Biochemist: This site on an N-acetyltransferase family protein from Eubacteriales sets a strand with hydrophobic side chains beside helices bearing charged and polar ones. How does a binder cover the greasy part without stranding polar groups away from water?

The target's sequence is: MINIRRVKKSDADALLNIYTPYVHTPISFECDVPSSEEFLKRICQISKDYPYLVCEVDGNIVGYAYANKFKEREAYQWGAELTAYIDEKYNGKGIGRTFYNAIIDILKLQNIKTVYALVTKSNTKSDRLHKSLGFSIAGIYHNTGYKLGEWHDVICFEKIIGHYDAIPEKFKSIREINDQLIIDICKQNQDILNNIDINHRN

The starting minibinder, 78 residues long, is: DKFTPEEEEIVEGLYDILEDLFRDVAAVDKNLAGLSTAKRNAYKNALAGRARAQVKGLYGDDVEVEFDADKNKFTFYV

Co-folded model of the target and the binder:
């Protein structure tokens, strides 16, 4: 039974456990595993204004994803950066795609026009996922991070999700969105996962 | 347990085909609630038939697709 829901403060340790293995790879540019307190602080800061979702399988947290501001300055308010981390054992089950679809549907209610994802070039699973979701490459940052003894490229993916009106409505914090709409979006997306079953052939 | 990289590409392609069609299939129960179950299932099976043809066009016989109209459930074999 797959459940997609908004993050709770009590999730922090489970999410950190999912994140921690990625800290030891180029997929995250984090060099040291953050403390539980620091990780909880990040959750609270992001989820104040942006969607931060959790996936549970049979009551166990197996992944999380969120949007955040693209850049600090006010002119950037119509862009958001997407991030997702999934327990390796649950890769290839449509969870990452489902997170992105749910988050994008919420962001449309918040007047976001463009979403971005920054992906280490060597992360080929994430590259394929973003392309399949209709993202295009906006650019490549060459040798932009150093980790694990080598320099890494980062691909910036972008997807247009709204109309660039001449006078755009302001970004709405997730706190301004009707909670029931968020619950309905999450349920619609989890129902897709619960009703599509993919098996190996013999 | 895990799919190979080639199988993962097929799985992602299957989700591309089916997300909108799953929503259309699920909506039959809401939008056509006044029809009999047999009539609603006929509409659902027609939608699933289009998806099955699309999957066959892309992946040939390498992917098998089953649909259960009573449960609104797709099952794939890759």
């Amino acid at each position: 039974m797959i459940n997609i829901r908004r993050v709770k403060k009590s999730d922090a340790d489970a999410l950190l456990n999912i994140y921690t293995p990625y800290v030891h790879t180029p997929i995250s540019f984090e060099c040291d595993v953050p403390s539980s307190e620091e990780f909880l602080k990040r959750i609270c800061q992001i989820s104040k204004d942006y969607p931060y979702l959790v996936c549970e399988v049979d009551g166990n947290i197996v992944g999380y994803a969120y949007a955040n501001k693209f850049k600090e300055r006010e002119a950037y308010q119509w862009g958001a950066e997407l991030t997702a981390y999934i327990d390796e054992k649950y890769n290839g089950k449509g969870i990452g795609r489902t997170f992105y679809n749910a988050i994008i549907d919420i962001l449309k209610l918040q007047n976001i026009k463009t979403v971005y994802a920054l992906v280490t070039k060597s992360n080929t699973k994430s590259d394929r996922l973003h392309k399949s979701l209709g993202f295009s490459i906006a650019g490549i940052y060459h040798n932009t991070g150093y980790k694990l003894g080598e320099w890494h490229d980062v691909i910036c993916f972008e997807k247009i999700i709204g109309h660039y009106d001449a006078i755009p409505e302001k970004f709405k914090s997730i706190r301004e969105i009707n909670d029931q709409l968020i619950i309905d979006i999450c349920k619609q997306n989890q129902d897709i996962l619960n009703n599509i079953d993919i098996n190996h052939r013999n | 347990d895990k799919f190979t990289p080639e199988e993962e590409e097929i799985v992602e392609g299957l989700y591309d085909i089916l997300e909108d069609l799953f929503r259309d299939v699920a909506a039959v129960d809401k939008n056509l609630a006044g029809l009999s179950t047999a009539k609603r299932n006929a509409y659902k099976n027609a939608l699933a038939g289009r998806a099955r043809a699309q999957v066959k066009g892309l992946y040939g016989d390498d992917v098998e697709v089953e649909f259960d109209a009573d449960k609104n459930k797709f099952t794939f074999y890759v």

Structural biologist: It pairs its second strand with the target's N195 to R201 stretch and lays its first helix across the target's I196, I198 and R97. All structures and binding changes here come from computation, not measurement.

Biochemist: What does E8S do to the binder?

Structural biologist: It is predicted to be neutral. E8, in the first helix, forms salt bridges with the target's K125 and R128, while serine makes no lasting contact. Those bridges appear dispensable, and the starting sequence remains the working design.

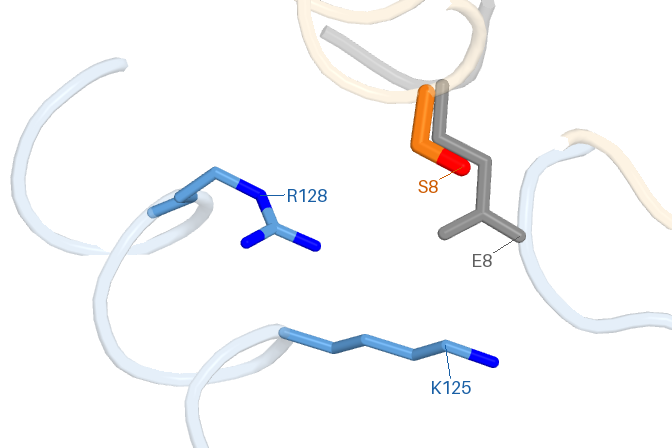
E8S near the target's K125 and R128, with the old side chain gray, the new one orange and target residues blue. Dashes in these pictures mark polar contacts in a single prediction; the text follows the consensus of the predictions, so the two can differ.

Biochemist: And N72L with F76D?

Structural biologist: Predicted affinity decreases, so both are dropped. In the second strand, N72 grazes the target's N195, while F76 pairs with the backbone of target residues D197 and N199 and rests against I198. The variant cannot be placed reliably. A carboxylate beside isoleucine may be costly, but either edit could be responsible.

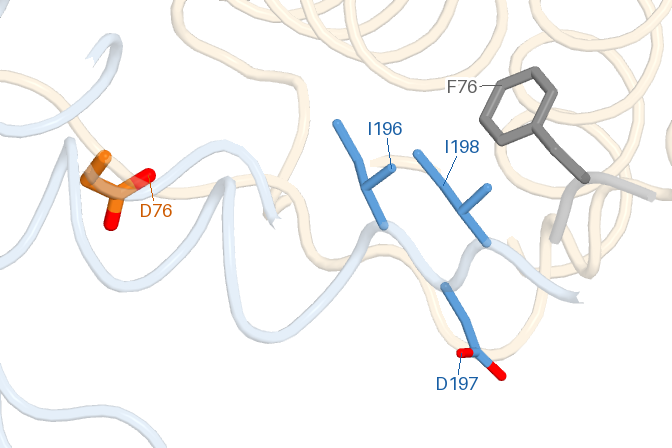
F76D, overlaid on the earlier design's pose, with the target's I196, D197 and I198.

Biochemist: What about Y15N with E64N?

Structural biologist: That pair is computed to be unfavorable and is set aside. Y15, in the first helix, hydrogen-bonds to the target's K93 backbone and covers G94, R97, I196 and I198. E64, in the first strand, forms a salt bridge with the target's R201. The new binding mode is uncertain, but asparagine supplies neither a broad ring nor a charge.

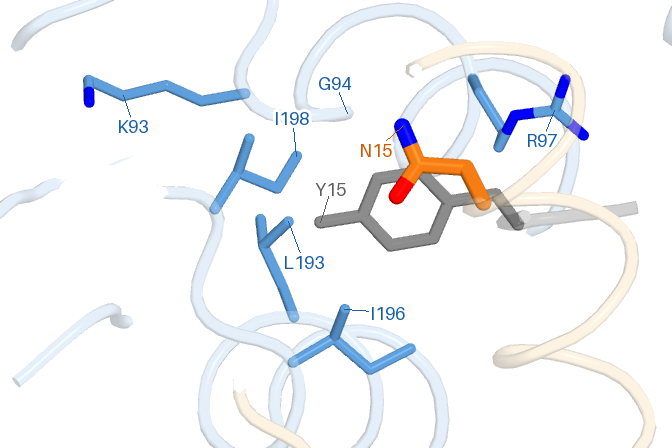
Y15N among the target's K93, G94, R97, L193, I196 and I198.

Biochemist: How does E8A fare?

Structural biologist: Predicted affinity is essentially unchanged, and E8 stays. Alanine gives up the bridges to the target's K125 and R128 and only brushes the latter. Ion pairs often gain little over contact with water, which would fit serine's result too.

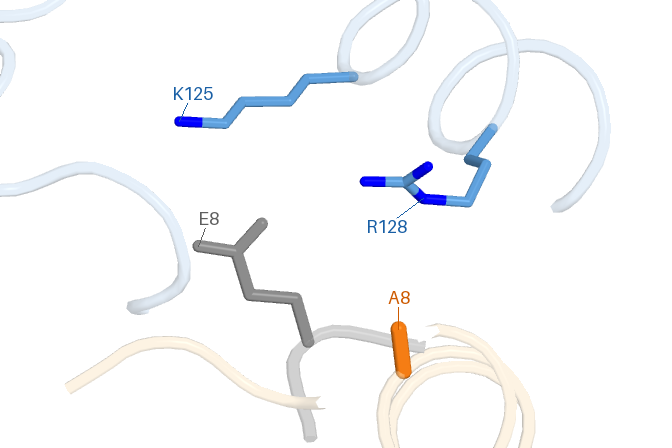
E8A beside the target's K125 and R128.

Biochemist: What happens with V78S?

Structural biologist: It is predicted to be deleterious, so valine remains. V78 ends the second strand, pairing with the backbone of the target's N199 and R201, and the serine variant has no dependable placement. Valine's branched side chain favors an extended backbone, so it may hold this end in shape.

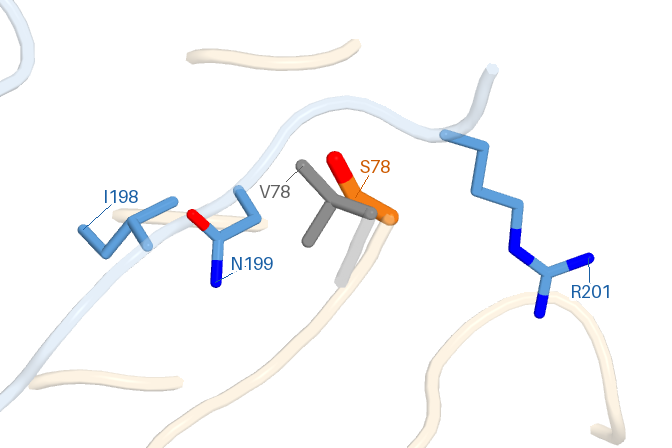
V78S with the target's I198, N199 and R201.

Biochemist: And D1S, at the other end?

Structural biologist: Predicted affinity increases, and D1S enters the working design. Either residue at this loop position only skims the target's H200. The binder's F74 gains contact with the target's I196, but the local contacts don't explain the benefit.

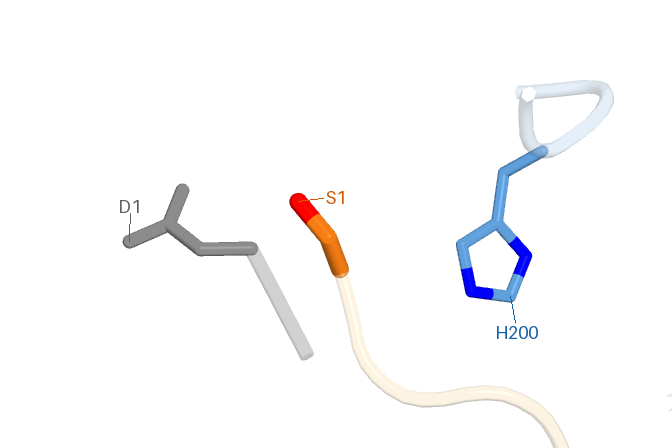
D1S near the target's H200.

Biochemist: What does D16E change?

Structural biologist: The edit is computed to be neutral and isn't kept. D16, in the first helix, has a salt bridge to the target's R97, whereas the longer glutamate only grazes R97 and S132. The binder's E19 also shifts from the target's I192 toward R97.

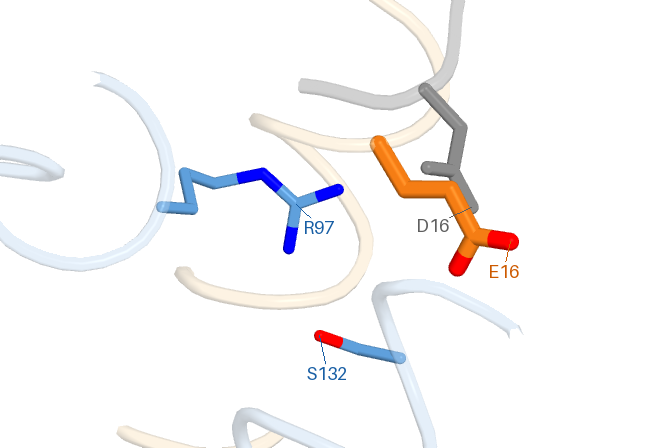
D16E with the target's R97 and S132.

Biochemist: What is the effect of F76W?

Structural biologist: This variant is predicted to be deleterious, so the working design keeps phenylalanine. F76 pairs with the backbone of the target's D197 and N199 and sits against I198, whereas with tryptophan no reliable binding mode emerges. The larger ring may crowd the paired strands.

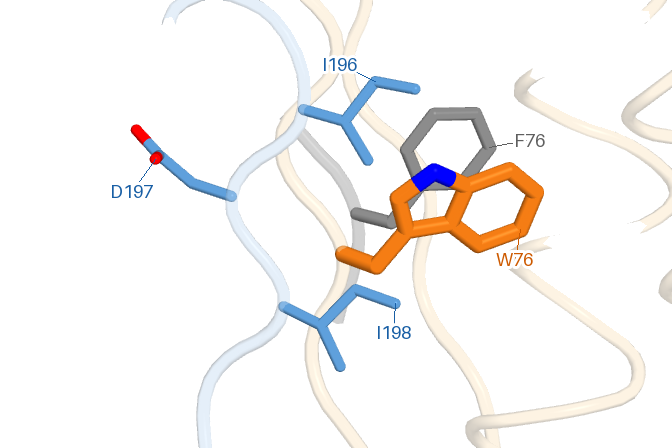
F76W with the target's I196, D197 and I198.

Biochemist: How about D62R with F76A?

Structural biologist: The modelled interface improves greatly, and both are carried forward. A76 preserves the backbone pairing with the target's D197 and N199 and still reaches I198. Loop residue 62 loses its backbone hydrogen bond to the target's R201, while the binder's E7 gains a bond to the target's H200. A small nonpolar residue at 76 may let the strands settle together, though neither edit is tested alone.

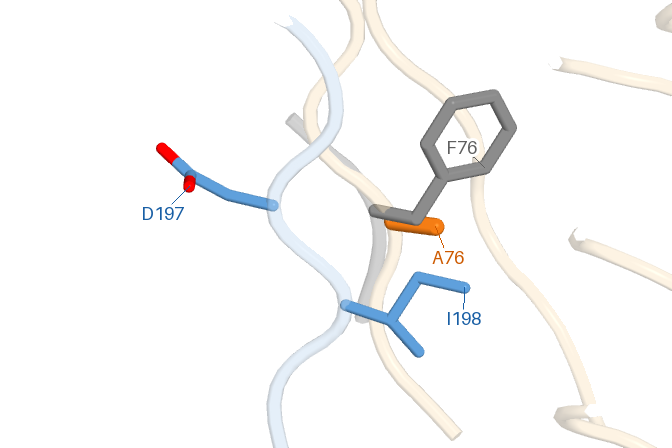
F76A against the target's D197 and I198.

Biochemist: And K2H with R62Y?

Structural biologist: Predicted affinity holds level, so neither is adopted. In the opening loop, K2 sits near the like charge of the target's K125, while H2 makes a backbone hydrogen bond to the target's H200. The target's R201 gains a backbone bond with Y62 and a salt bridge with the binder's E64 but loses its bond to the binder's D61. The contacts apparently rearrange without net gain.

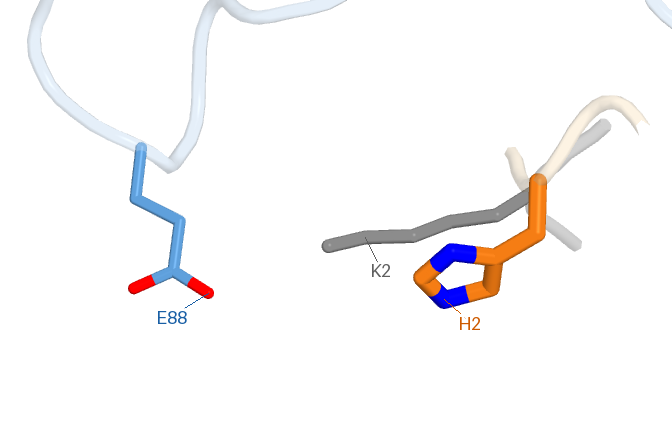
K2H near the target's E88.

Biochemist: What comes of E8W with F74W?

Structural biologist: The modelled interface deteriorates, and the pair is discarded. W8 trades a salt bridge with the target's R128 for contact with G92. In the second strand, W74 keeps phenylalanine's backbone pairing with the target's N195 and D197 and its contact with I196. Extra bulk may fit poorly, but the contacts don't single out either edit.

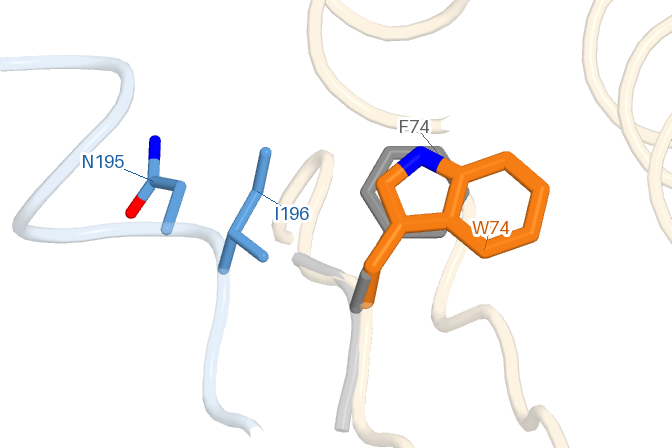
F74W beside the target's N195 and I196.

Biochemist: What about F22L?

Structural biologist: It is predicted to be strongly beneficial and joins the working design. F22, in the first helix, lies against the target's D191, I192 and N195; leucine leaves D191 and reaches I196. Along the helix, E12, Y15 and D16 gain packing against the target's G92, L193 and R97, respectively, although E8 and E12 lose salt bridges and Y15 loses its hydrogen bond. The smaller side chain plausibly lets the whole helix seat more snugly.

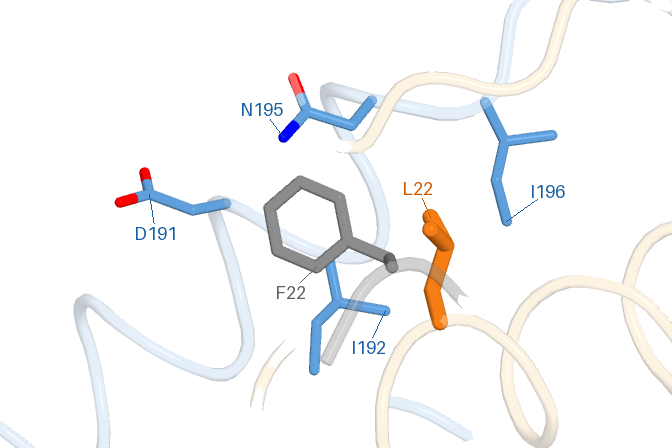
F22L with the target's D191, I192, N195 and I196.

Biochemist: And K73R?

Structural biologist: The modelled interface is about as good as before, and lysine stays. Both residues at this second-strand position lean on the target's N195. Arginine adds hydrogen bonds to it and to the target's N194 backbone, but the binder's N72 loses its own bond to N195, perhaps cancelling the gain.

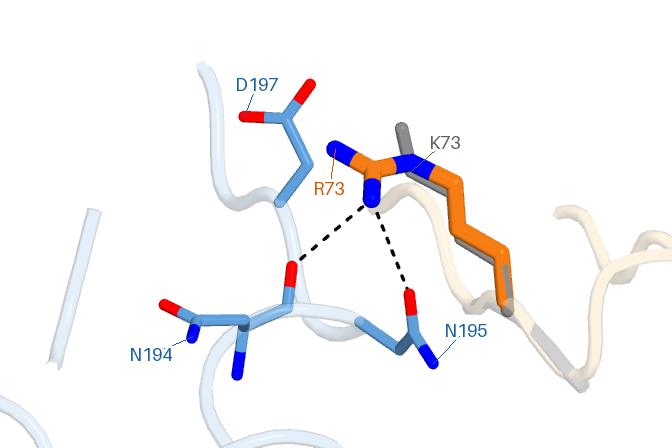
K73R near the target's N194, N195 and D197.

Biochemist: How does R23V with E64K turn out?

Structural biologist: Predicted affinity decreases sharply, so neither is retained. From the first helix, R23 forms a salt bridge with the target's D105, hydrogen-bonds to N189 and lies along N101 and I192. Valine sustains none of this. K64 also replaces a salt bridge to the target's R201 with a glancing approach between like charges. Both losses could matter, and the bridges regained by the binder's E8 and E12 don't compensate.

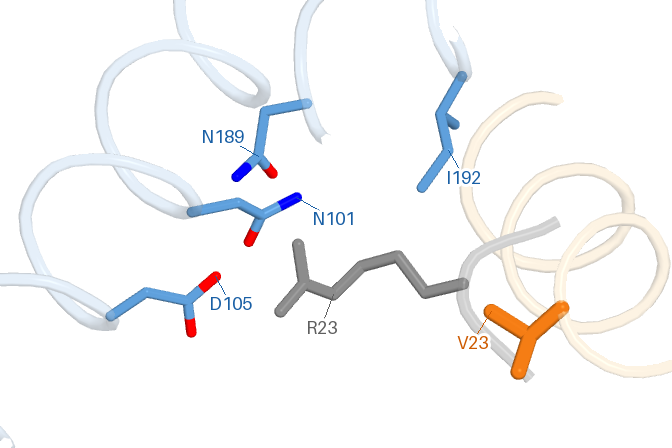
R23V with the target's N101, D105, N189 and I192.

Biochemist: What about V63D with A76L?

Structural biologist: Together they are computed to be unfavorable and are left behind. Loop residue V63 brushes the target's R201, whereas aspartate has no stable partner. L76 keeps the strand pairing and touches the target's I198, which A76 by now does not, yet the binder's D61 and N72 lose backbone hydrogen bonds. Bulk at 76 may disturb the strand, or the new charge may unsettle the loop.

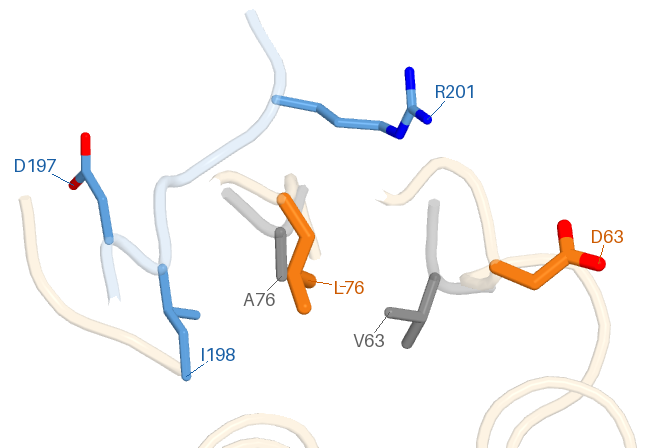
A76L and V63D with the target's D197, I198 and R201.

Biochemist: What does K56Y do?

Structural biologist: It is predicted to be neutral, leaving the working design as it is. Neither residue at this second-helix position engages the target consistently, and a new contact between the binder's D16 and the target's S132 brings no evident benefit.

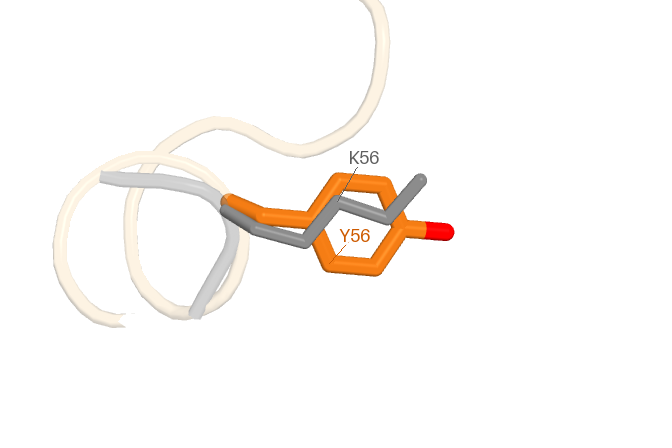
K56Y, with no target residue near enough to draw.

Biochemist: And E19Q with F74V?

Structural biologist: Predicted affinity increases, and both are kept. In the first helix, Q19 retains glutamate's contacts with the target's G94, R97, I192 and I196 and its hydrogen bond to T98. It adds a bond to the G94 backbone, presumably because an amide can donate where a carboxylate cannot. V74, well suited to a strand, maintains the backbone pairing and picks up contact with the target's I196, which F74 no longer makes. Their contributions can't be separated.

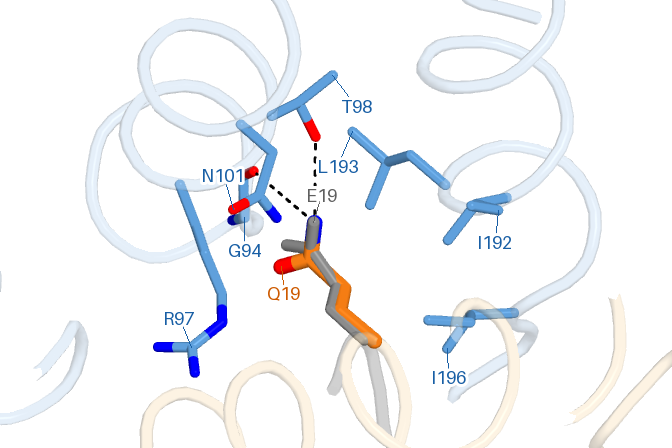
E19Q amid the target's G94, R97, T98, I192 and I196.

Biochemist: Which design comes out best overall?

Structural biologist: The one combining D1S, E19Q, F22L, D62R, F74V and F76A, whose modelled interface is confidently placed and far better than the starting one.

Its sequence is: SKFTPEEEEIVEGLYDILQDLLRDVAAVDKNLAGLSTAKRNAYKNALAGRARAQVKGLYGDRVEVEFDADKNKVTAYV

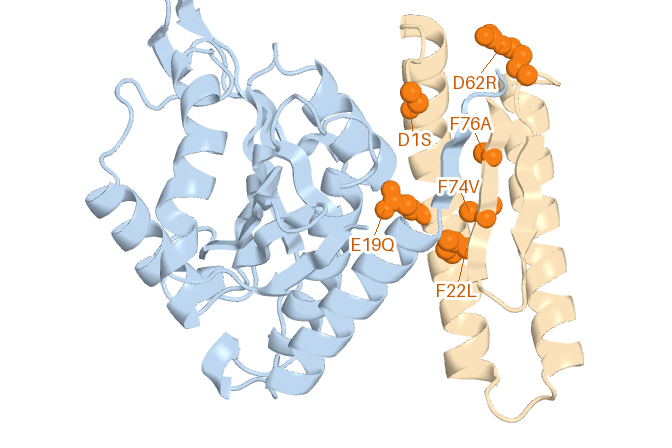
The whole final complex, with the target pale blue, the binder pale orange and side chains that differ from the start as orange spheres.

Biochemist: So what does this target want from a binder?

Structural biologist: The predictions favor a strand whose positions 74, 76 and 78 pair with the target's backbone from N195 to R201, using compact nonpolar residues: valine, alanine and valine. The support for V74 and A76 comes from paired edits. Alongside, they favor a helix that covers the target's I192, I196 and I198, with leucine at 22 as the clearest preference. With less certain individual credit, they also favor tyrosine at 15, an amide at 19 facing the target's G94 and T98, and arginine at 23 reaching its D105 and N189.

Salt bridges from binder position 8 appear optional. The predictions argue against tryptophan at 76 and serine at 78 and, more tentatively, against charge at 76, extra bulk at 74, shortening 15 or 23, and removing the acid at 64.